# An antibody Fv against a DUF4242 domain-containing protein

The starting design is an antibody Fv whose loops rest across the helices and adjoining loops of a DUF4242 domain-containing protein from Pseudomonadota. None of these binders has been made or assayed; all structures and outcomes are computed.

Target sequence: MTDPTFAGRSPLDDTGNQYIIERTVPGADRLTAAELKAISQKSRMILEALGPQIQWQQSYVAEGKFYCVYEAPNKDIIAKHAELGGFPADRIVQVCRMIGPQTAEDI

Starting design: VH: QVQLQQWGAGLLKPSETLSLTCAVYGGSLGNYVWSWIRQPPGKGLEWIGEIHAKGFTIYNPSLKSRVTMSVDTSKNQFSLKVSSVTAADTAVYFCARRRPHLFWLEVWGKGTTVTVSS VL: QSVLTQPPSASGTPGQRVSISCSGSSSLVEYFNVWWYQQLPGTAPKLLIFFDDERPSGVPDRFSGSKSGTSASLAISGLRSEDEADYYCAAYDVSEFAIVFGTGTKVTVL

In silico complex, binder last:
């Protein structure tokens, strides 16, 4: 498995243990780069308390939401992370497939 | 409309332990970050620390050695203890709430006056 | 040792505009959003401004925030007797993961 950057992710990789989490954060698009760094540092501290079963891949911040991508064995671990961190997960969706420009060139 | 109701012993002697409780009504402890703030008479606001729903804490470095926070999810409450109090701990103590990925405290309790006598 | 410095007092007559400065380091004021509280006598602080210049629902538009470099400012236009209160700026200190309050400004309506 390659680096979690967009270019490092195969569109056809098995994603049975990846999850997209939507979190409402009013005014999230007004958070500064420094504030997002601080949020990320705290999120890593909380994730370390959960142990290695959950891995934060990346998050997208758009409008008043965070769209966070995690790798975890199941939804219960994701829900526990939200509970431990004291922040809502509006919706937790298991990823079944990824596609991208590379997918147009697959056999 | 979340409301915070706070209480605790208002008069202490030096060396005693300050203990305050904040109850949350109209919402749950989960999905938020819970804080304590104090204000000595005639002075400004001082952040004491925060606790996340299942026990992750961050304390003001100047108070860290004497401060403990806890959560009781069965009662929907969180608490502050400050050990070895002195006259310098005389203040109004507030509980408050913030959202996890935001920084400002948006819901406040009404305050509890604590006096440390001689 | 992070500090947000405000003037200790400010005053005006009804209808005037009063401004309160809030100064700090780049790591407190320039790179993070600043927010403001109003504290009426004998009450808890109330959020007045967040994201440097945004008002919560219910806060009149005569309260406004701004920021330039390492200085933030709260302005009260059309000053009223009910605006007599203490005002605090606040910011996040990332080095301590802590909230820092400004030194506070008492506004008096003459």
């Amino acid at each position: 498995m390659t680096d979690p950057t967009f270019a490092g992710r195969s569109p056809l990789d098995d994603t049975g243990n990846q999850y997209i989490i939507e979190r409402t954060v009013p005014g999230a698009d007004r958070l500064t780069a420094a504030e997002l760094k601080a949020i990320s540092q705290k999120s890593r501290m909380i994730l370390e308390a959960l142990g290695p079963q959950i891995q934060w891949q990346q998050s997208y911040v758009a409008e008043g939401k965070f769209y966070c991508v995690y790798e975890a064995p199941n939804k219960d671990i994701i829900a526990k992370h939200a509970e431990l961190g004291g922040f809502p997960a509006d919706r937790i969706v298991q990823v079944c497939r990824m596609i991208g420009p590379q997918t147009a060139e697959d056999i | 409309q979340v409301q915070l109701q706070q209480w605790g012993a208002g008069l202490l002697k030096p060396s005693e332990t300050l203990s305050l409780t904040c109850a949350v009504y109209g919402g749950s402890l989960g999905n938020y970050v819970w804080s304590w703030i104090r204000q000595p008479p005639g002075k400004g606001l001082e952040w004491i620390g925060e606790i996340h729903a299942k026990g992750f804490t961050i304390y003001n470095p100047s108070l860290k050695s004497r401060v403990t926070m806890s959560v009781d999810t069965s009662k929907n409450q969180f608490s502050l203890k400050v050990s070895s109090v002195t006259a310098a701990d005389t203040a109004v103590y507030f509980c408050a709430r913030r959202r996890p990925h935001l920084f400002w405290l948006e819901v406040w309790g009404k305050g509890t006056t604590v006096t440390v006598s001689s | 040792q992070s500090v947000l410095t405000q003037p200790p007092s400010a005053s005006g007559t009804p209808g005037q505009r009063v401004s309160i400065s809030c100064s700090g380091s780049s790591s407190l004021v320039e790179y993070f959003n600043v927010w403001w509280y109003q504290q009426l006598p004998g009450t808890a602080p109330k959020l007045l401004i967040f994201f440097d210049d945004e008002r919560p629902s219910g806060v009149p538009d005569r309260f406004s925030g701004s920021k330039s470099g390492t200085s933030a400012s709260l302005a009260i236009s059309g000053l009223r007797s009910e605006d007599e209160a203490d005002y605090y700026c606040a910011a996040y200190d990332v080095s301590e993961f802590a909230i820092v309050f400004g030194t506070g400004t008492k506004v008096t309506v003459l």

H: and L: mark the binder's heavy and light chains, and residues without a prefix belong to the target. Numbering is sequential along each chain and follows no antibody scheme.

The light chain lies mainly along the stretch from Arg30 to Ala38, while the heavy chain reaches Val25, Ile39, Lys42, Ile46 and the region around Gly86. Each step makes one substitution in the incumbent, the best design so far.

## L:F51I

L:Phe51 lies against Gly27, Arg30 and Leu31, with a backbone hydrogen bond to Arg30. What happens with isoleucine here?

The variant ranks lower and is set aside. The Fv adopts a different pose, with L:Ile51 against Ala34, Glu35 and Ala38. Hydrophobicity alone apparently cannot replace the flat ring.

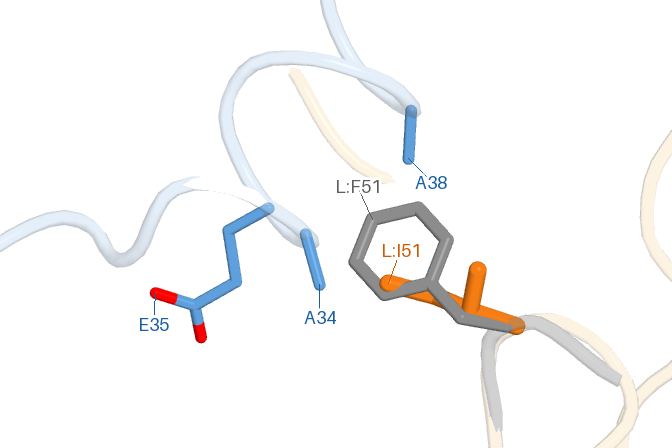
L:F51I is overlaid beside target Ala34, Glu35 and Ala38, with the old side chain gray, the new one orange and the target blue. Only one of the repeated predictions is pictured each time, with dashes for its possible hydrogen bonds; the text goes by what most predictions agree on, which may be fewer bonds.

## L:F51K

Can lysine take the place of L:Phe51 beside Arg30 and Leu31?

This design is expected to be a far weaker binder, so phenylalanine stays. No reliable pose emerges, but losing the ring and bringing a positive charge near Arg30 may both hurt.

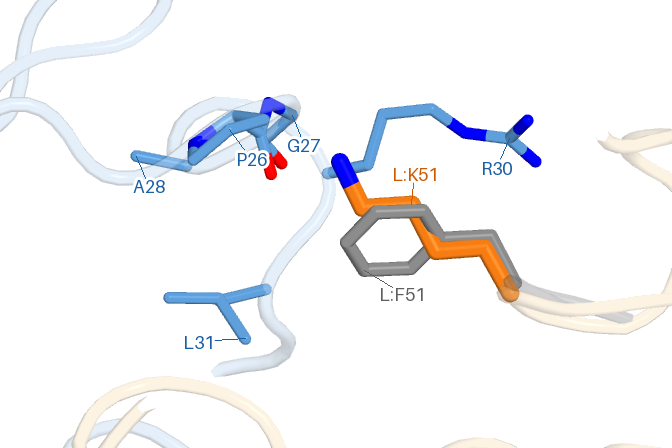
L:F51K is overlaid near target Gly27, Arg30 and Leu31.

## H:F103D

H:Phe103, in CDR-H3, rests on Glu35 and Ile39. How does aspartate fare?

It comes out far behind in the prediction and is dropped. The complex cannot be modelled with confidence. A short acid would probably lose the contact with Ile39 and repel Glu35.

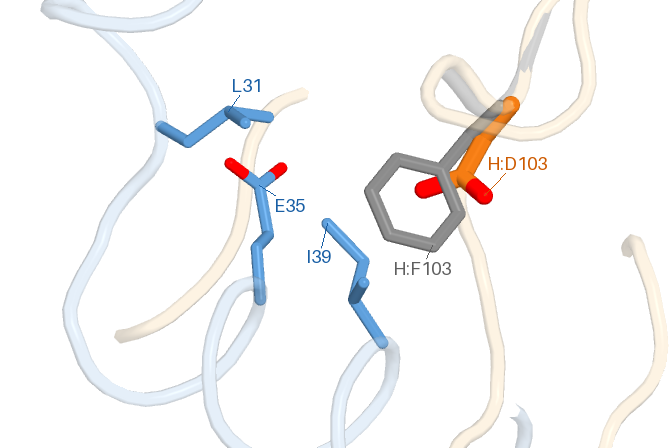
H:F103D is overlaid near target Leu31, Glu35 and Ile39.

## L:Y31P

In CDR-L1, the backbone of L:Tyr31 hydrogen-bonds to Thr32. What does proline do here?

The design ranks far lower, and tyrosine remains. The pose is too uncertain to read, but proline restricts the backbone and lacks an amide hydrogen, so it may disturb the bond or the loop's shape.

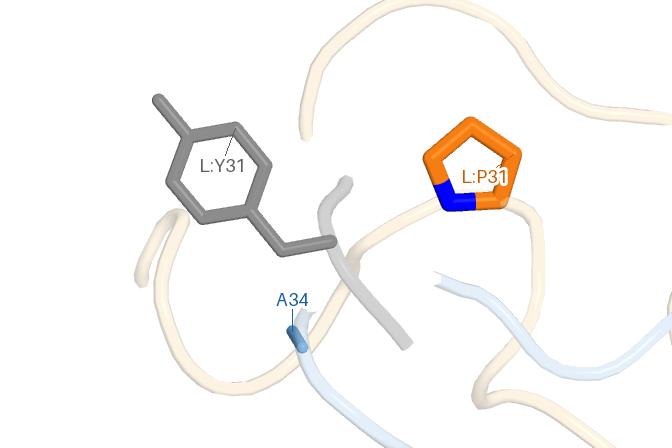
L:Y31P is overlaid near target Ala34.

## L:F32T

Next along that loop, L:Phe32 touches Ala34, Glu35 and Ala38. How does the smaller threonine compare?

It comes out ahead in the prediction and joins the incumbent. L:Thr32 keeps only the Glu35 contact, while L:Val94 now reaches Ala34 and L:Phe97 reaches Ala38. Removing the ring plausibly lets CDR-L3 settle against this helix.

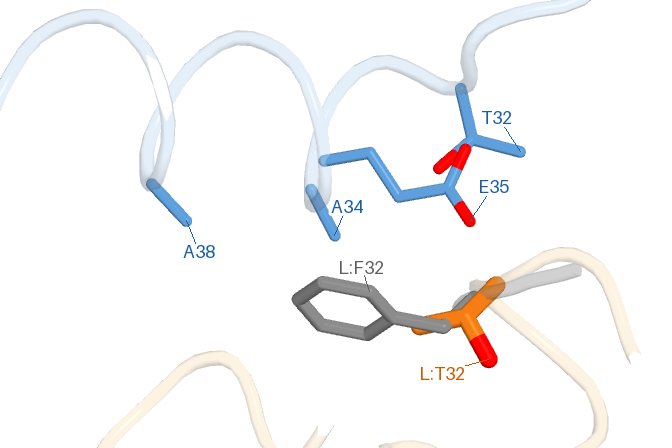
L:F32T is shown with target Thr32, Ala34, Glu35 and Ala38.

## H:R99K

H:Arg99, in CDR-H3, leans on Pro26. Does switching to lysine matter?

The rank is about the same, so arginine stays. H:Lys99 only grazes Pro26, which suggests that close packing there contributes little.

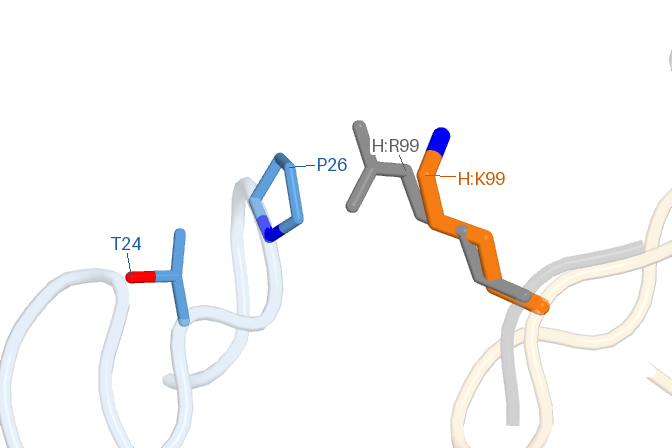
H:R99K appears beside target Thr24 and Pro26.

## H:F103I

What if isoleucine, also hydrophobic, replaces H:Phe103 against Glu35 and Ile39?

A far weaker binder is expected, and the incumbent stands. H:Ile103 just brushes Glu35 and misses Ile39, and L:Glu54 loses its packing against Arg30. Together with the aspartate result, this suggests that the site needs the ring's reach and breadth.

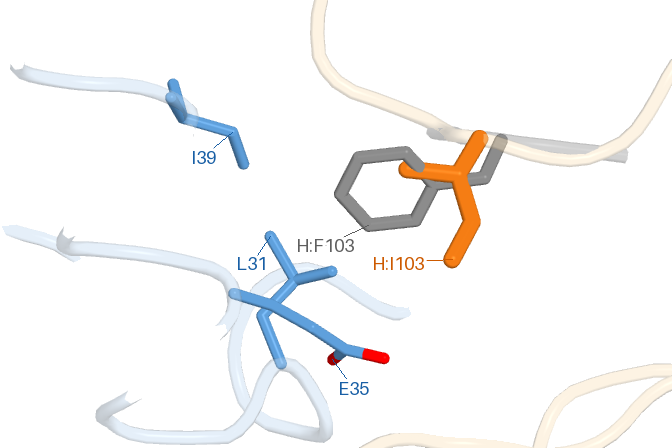
H:F103I is shown with target Leu31, Glu35 and Ile39.

## L:V94W

L:Val94, in CDR-L3, sits against Ala34 and Ala38. What comes of enlarging it to tryptophan?

The variant ranks lower, so valine is retained. L:Trp94 touches Ala34 and Lys37 but gives up Ala38. A compact side chain probably fits better over the two alanines.

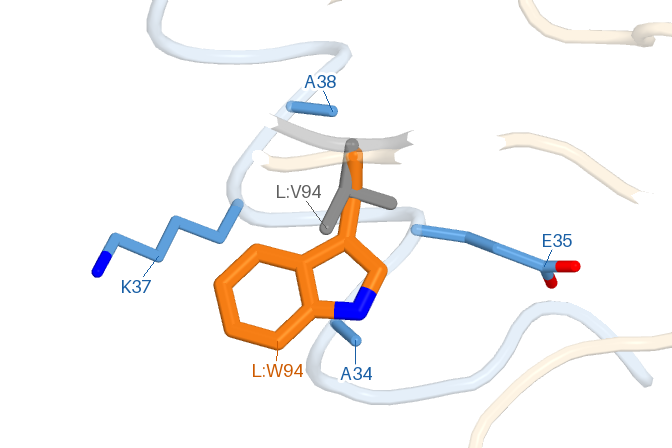
L:V94W appears with target Ala34, Glu35, Lys37 and Ala38.

## L:F51D

L:Phe51 contacts Gly27, Leu31 and the positively charged Arg30. How does a negatively charged aspartate do?

It comes out behind in the prediction and is not kept. The pose changes, leaving L:Asp51 in faint contact with Ala34, Glu35, Lys37 and Ala38, with no salt bridge to Arg30. All three replacements suggest that the ring helps hold the Fv in position.

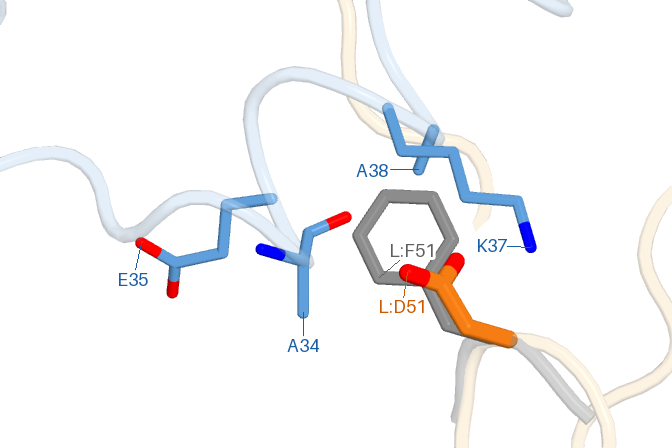
L:F51D is overlaid near target Ala34, Glu35, Lys37 and Ala38.

## H:H52V

In the incumbent, H:His52 of CDR-H2 lightly touches Lys42, Ile46, Gly85 and Gly86. What does valine change?

This variant is expected to be a stronger binder and becomes the incumbent. H:Val52 fits against Gly85 and Gly86, H:Pro100 and H:His101 both reach Phe87, and H:Lys54 meets Glu83. In exchange, H:Asn31 leaves Pro88, and H:Lys54 loses Leu50 and its backbone bond to Leu84. Glycines leave the target's backbone exposed, and a small nonpolar side chain may approach it more easily.

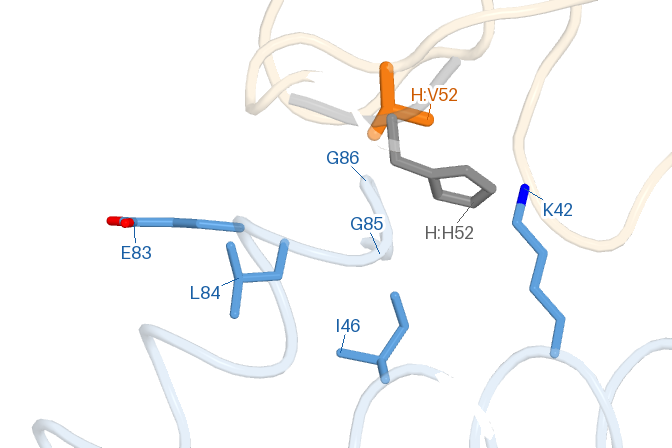
H:H52V is shown with target Lys42, Ile46, Gly85 and Gly86.

## H:K54N

H:Lys54, in the same loop, now lies against Glu83 and Leu84. How does neutral asparagine compare?

The two come out roughly level in the prediction, and lysine stays. H:Asn54 touches Leu50 and Leu84, and both it and H:Ala53 form backbone hydrogen bonds with Leu84. Contacts lost elsewhere with Gly86, Phe87 and Pro26 may offset these gains.

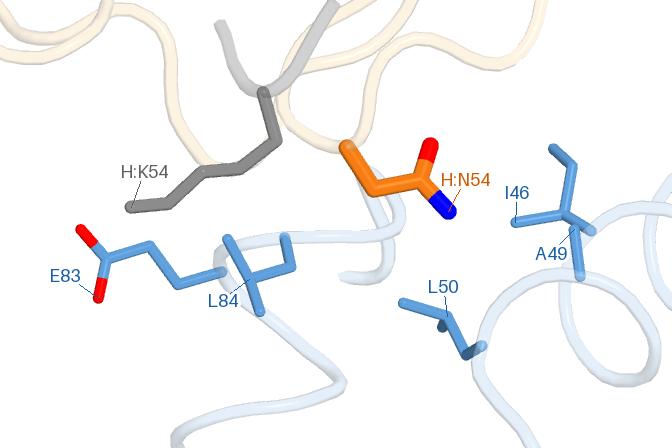
H:K54N appears among target Leu50, Glu83 and Leu84.

## H:P100F

H:Pro100, in CDR-H3, meets Gly86, Phe87 and Pro88. What follows when it becomes phenylalanine?

The design ranks higher and takes over as incumbent. H:Phe100 spans from Lys42, Ser43 and Ile46 on the helix to Gly86 and Phe87 in the loop. H:Asn31 gains hydrogen bonds to the backbone of Ala82 and Glu83, although a few contacts disappear, including that of H:His101 with Phe87. Bridging helix and loop with one nonpolar ring is the likely benefit.

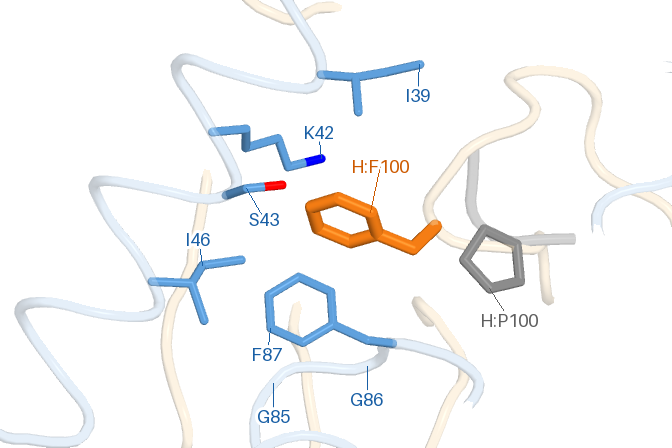
H:P100F is shown with target Lys42, Ser43, Ile46, Gly86 and Phe87.

## H:K54E

H:Lys54 now touches Leu50 and Leu84, bonding backbone to backbone with the latter. Does reversing its charge with glutamate matter?

Predicted binding hardly changes, and lysine remains. H:Glu54 keeps those contacts and adds Ala49, while hydrogen bonds around H:Asn31 rearrange. With lysine, asparagine and glutamate faring alike, charge seems unimportant here.

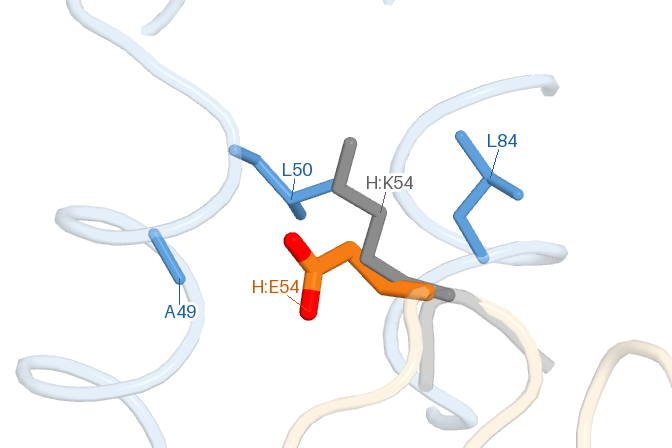
H:K54E appears beside target Ala49, Leu50 and Leu84.

## L:D53S

L:Asp53, in CDR-L2, forms a salt bridge with Arg30. What is the effect of serine?

The variant ranks about level and is not adopted. L:Ser53 scarcely reaches Arg30. Neighboring L:Glu54, which also pairs with that arginine in the incumbent, may be enough.

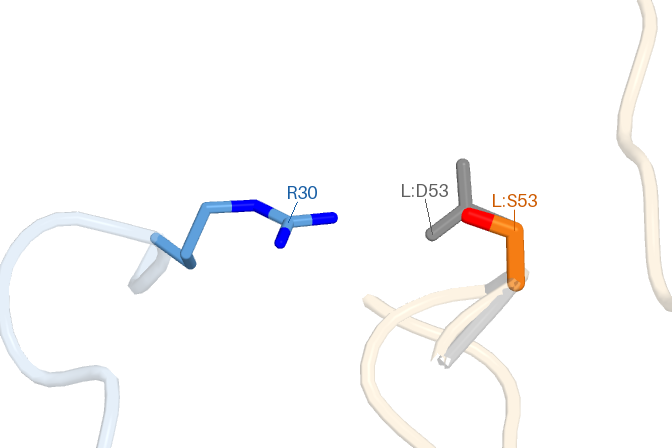
L:D53S is shown with target Arg30.

## H:F56V

H:Phe56, in CDR-H2, covers Met45 and Ile46. How does valine fare there?

It is expected to bind about as well, so the incumbent stays. H:Val56 keeps only Ile46, and L:Phe97 also loses Met45. However, H:Ile58 picks up Met45 and H:Val52 reaches Ile46, so neighbors appear to compensate.

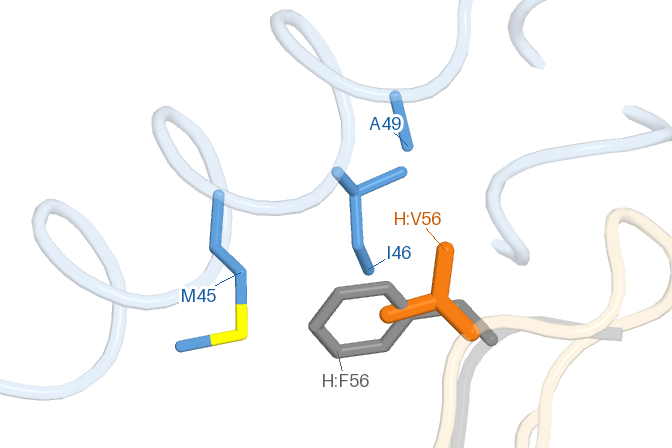
H:F56V appears with target Met45, Ile46 and Ala49.

## H:F100H

H:Phe100 contacts Lys42, Ser43, Ile46, Gly86 and Phe87. What happens with histidine, a smaller and more polar ring?

The variant comes out behind in the prediction, and phenylalanine is kept. H:His100 touches Ile39, Lys42 and Phe87 and hydrogen-bonds to Lys42, but loses Ser43, Ile46 and Gly86. H:Lys54 gains a salt bridge with Glu83, while H:Asn31 loses its bonds to Ala82 and Glu83. The new polar contacts apparently do not repay these losses.

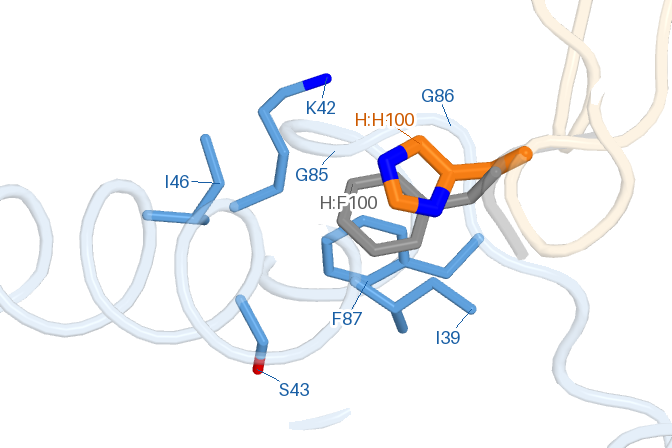
H:F100H is shown among target Ile39, Lys42, Ile46 and Phe87.

## L:D53W

What if L:Asp53, paired with Arg30, becomes a bulky tryptophan?

The rank barely moves, and aspartate stays. L:Trp53 makes no consistent target contact, and L:Glu54 stops packing against Arg30. As with serine, the salt bridge from this position seems dispensable.

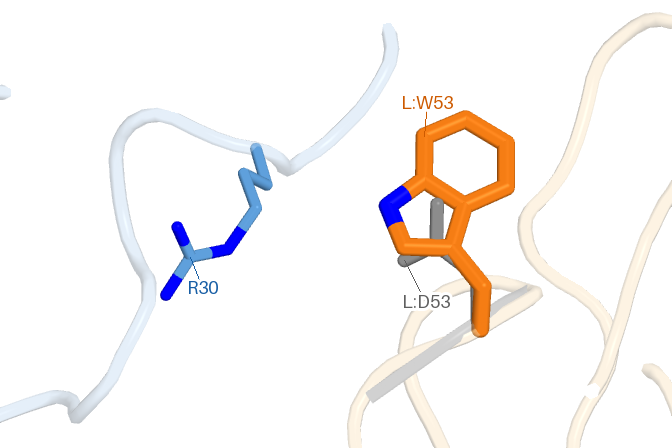
L:D53W appears beside target Arg30.

## L:F32T + H:H52V + H:P100F

The best design of the series carries these three substitutions. It ranks far higher than the start, and its interface is predicted with confidence.

Final design: VH: QVQLQQWGAGLLKPSETLSLTCAVYGGSLGNYVWSWIRQPPGKGLEWIGEIVAKGFTIYNPSLKSRVTMSVDTSKNQFSLKVSSVTAADTAVYFCARRRFHLFWLEVWGKGTTVTVSS VL: QSVLTQPPSASGTPGQRVSISCSGSSSLVEYTNVWWYQQLPGTAPKLLIFFDDERPSGVPDRFSGSKSGTSASLAISGLRSEDEADYYCAAYDVSEFAIVFGTGTKVTVL

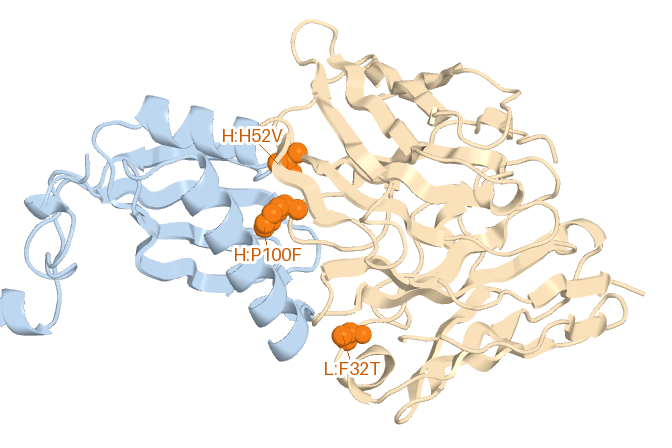
The whole complex shows the target in pale blue and the binder in pale orange, with L:F32T + H:H52V + H:P100F as orange spheres.

## What this target wants from a binder

The predictions favor three phenylalanine anchors: L:Phe51 against Gly27, Arg30 and Leu31; H:Phe103 against Glu35 and Ile39; and H:Phe100 between Ile46 and Phe87. Every alternative tried at these positions ranks lower.

Where the target presents alanines or glycines, the predictions favor compact side chains: L:Thr32 and L:Val94 near Ala34 and Ala38, and H:Val52 against Gly85 and Gly86. There is more freedom at H:Lys54, H:Phe56, H:Arg99 and L:Asp53, where the substitutions tried make little difference.

The changes to avoid, by these predictions, are trading an anchor ring for a branched, polar or charged side chain, crowding the helix at Ala34 and Ala38 with large rings in the compact positions, and putting proline in place of L:Tyr31, whose backbone bonds to the target.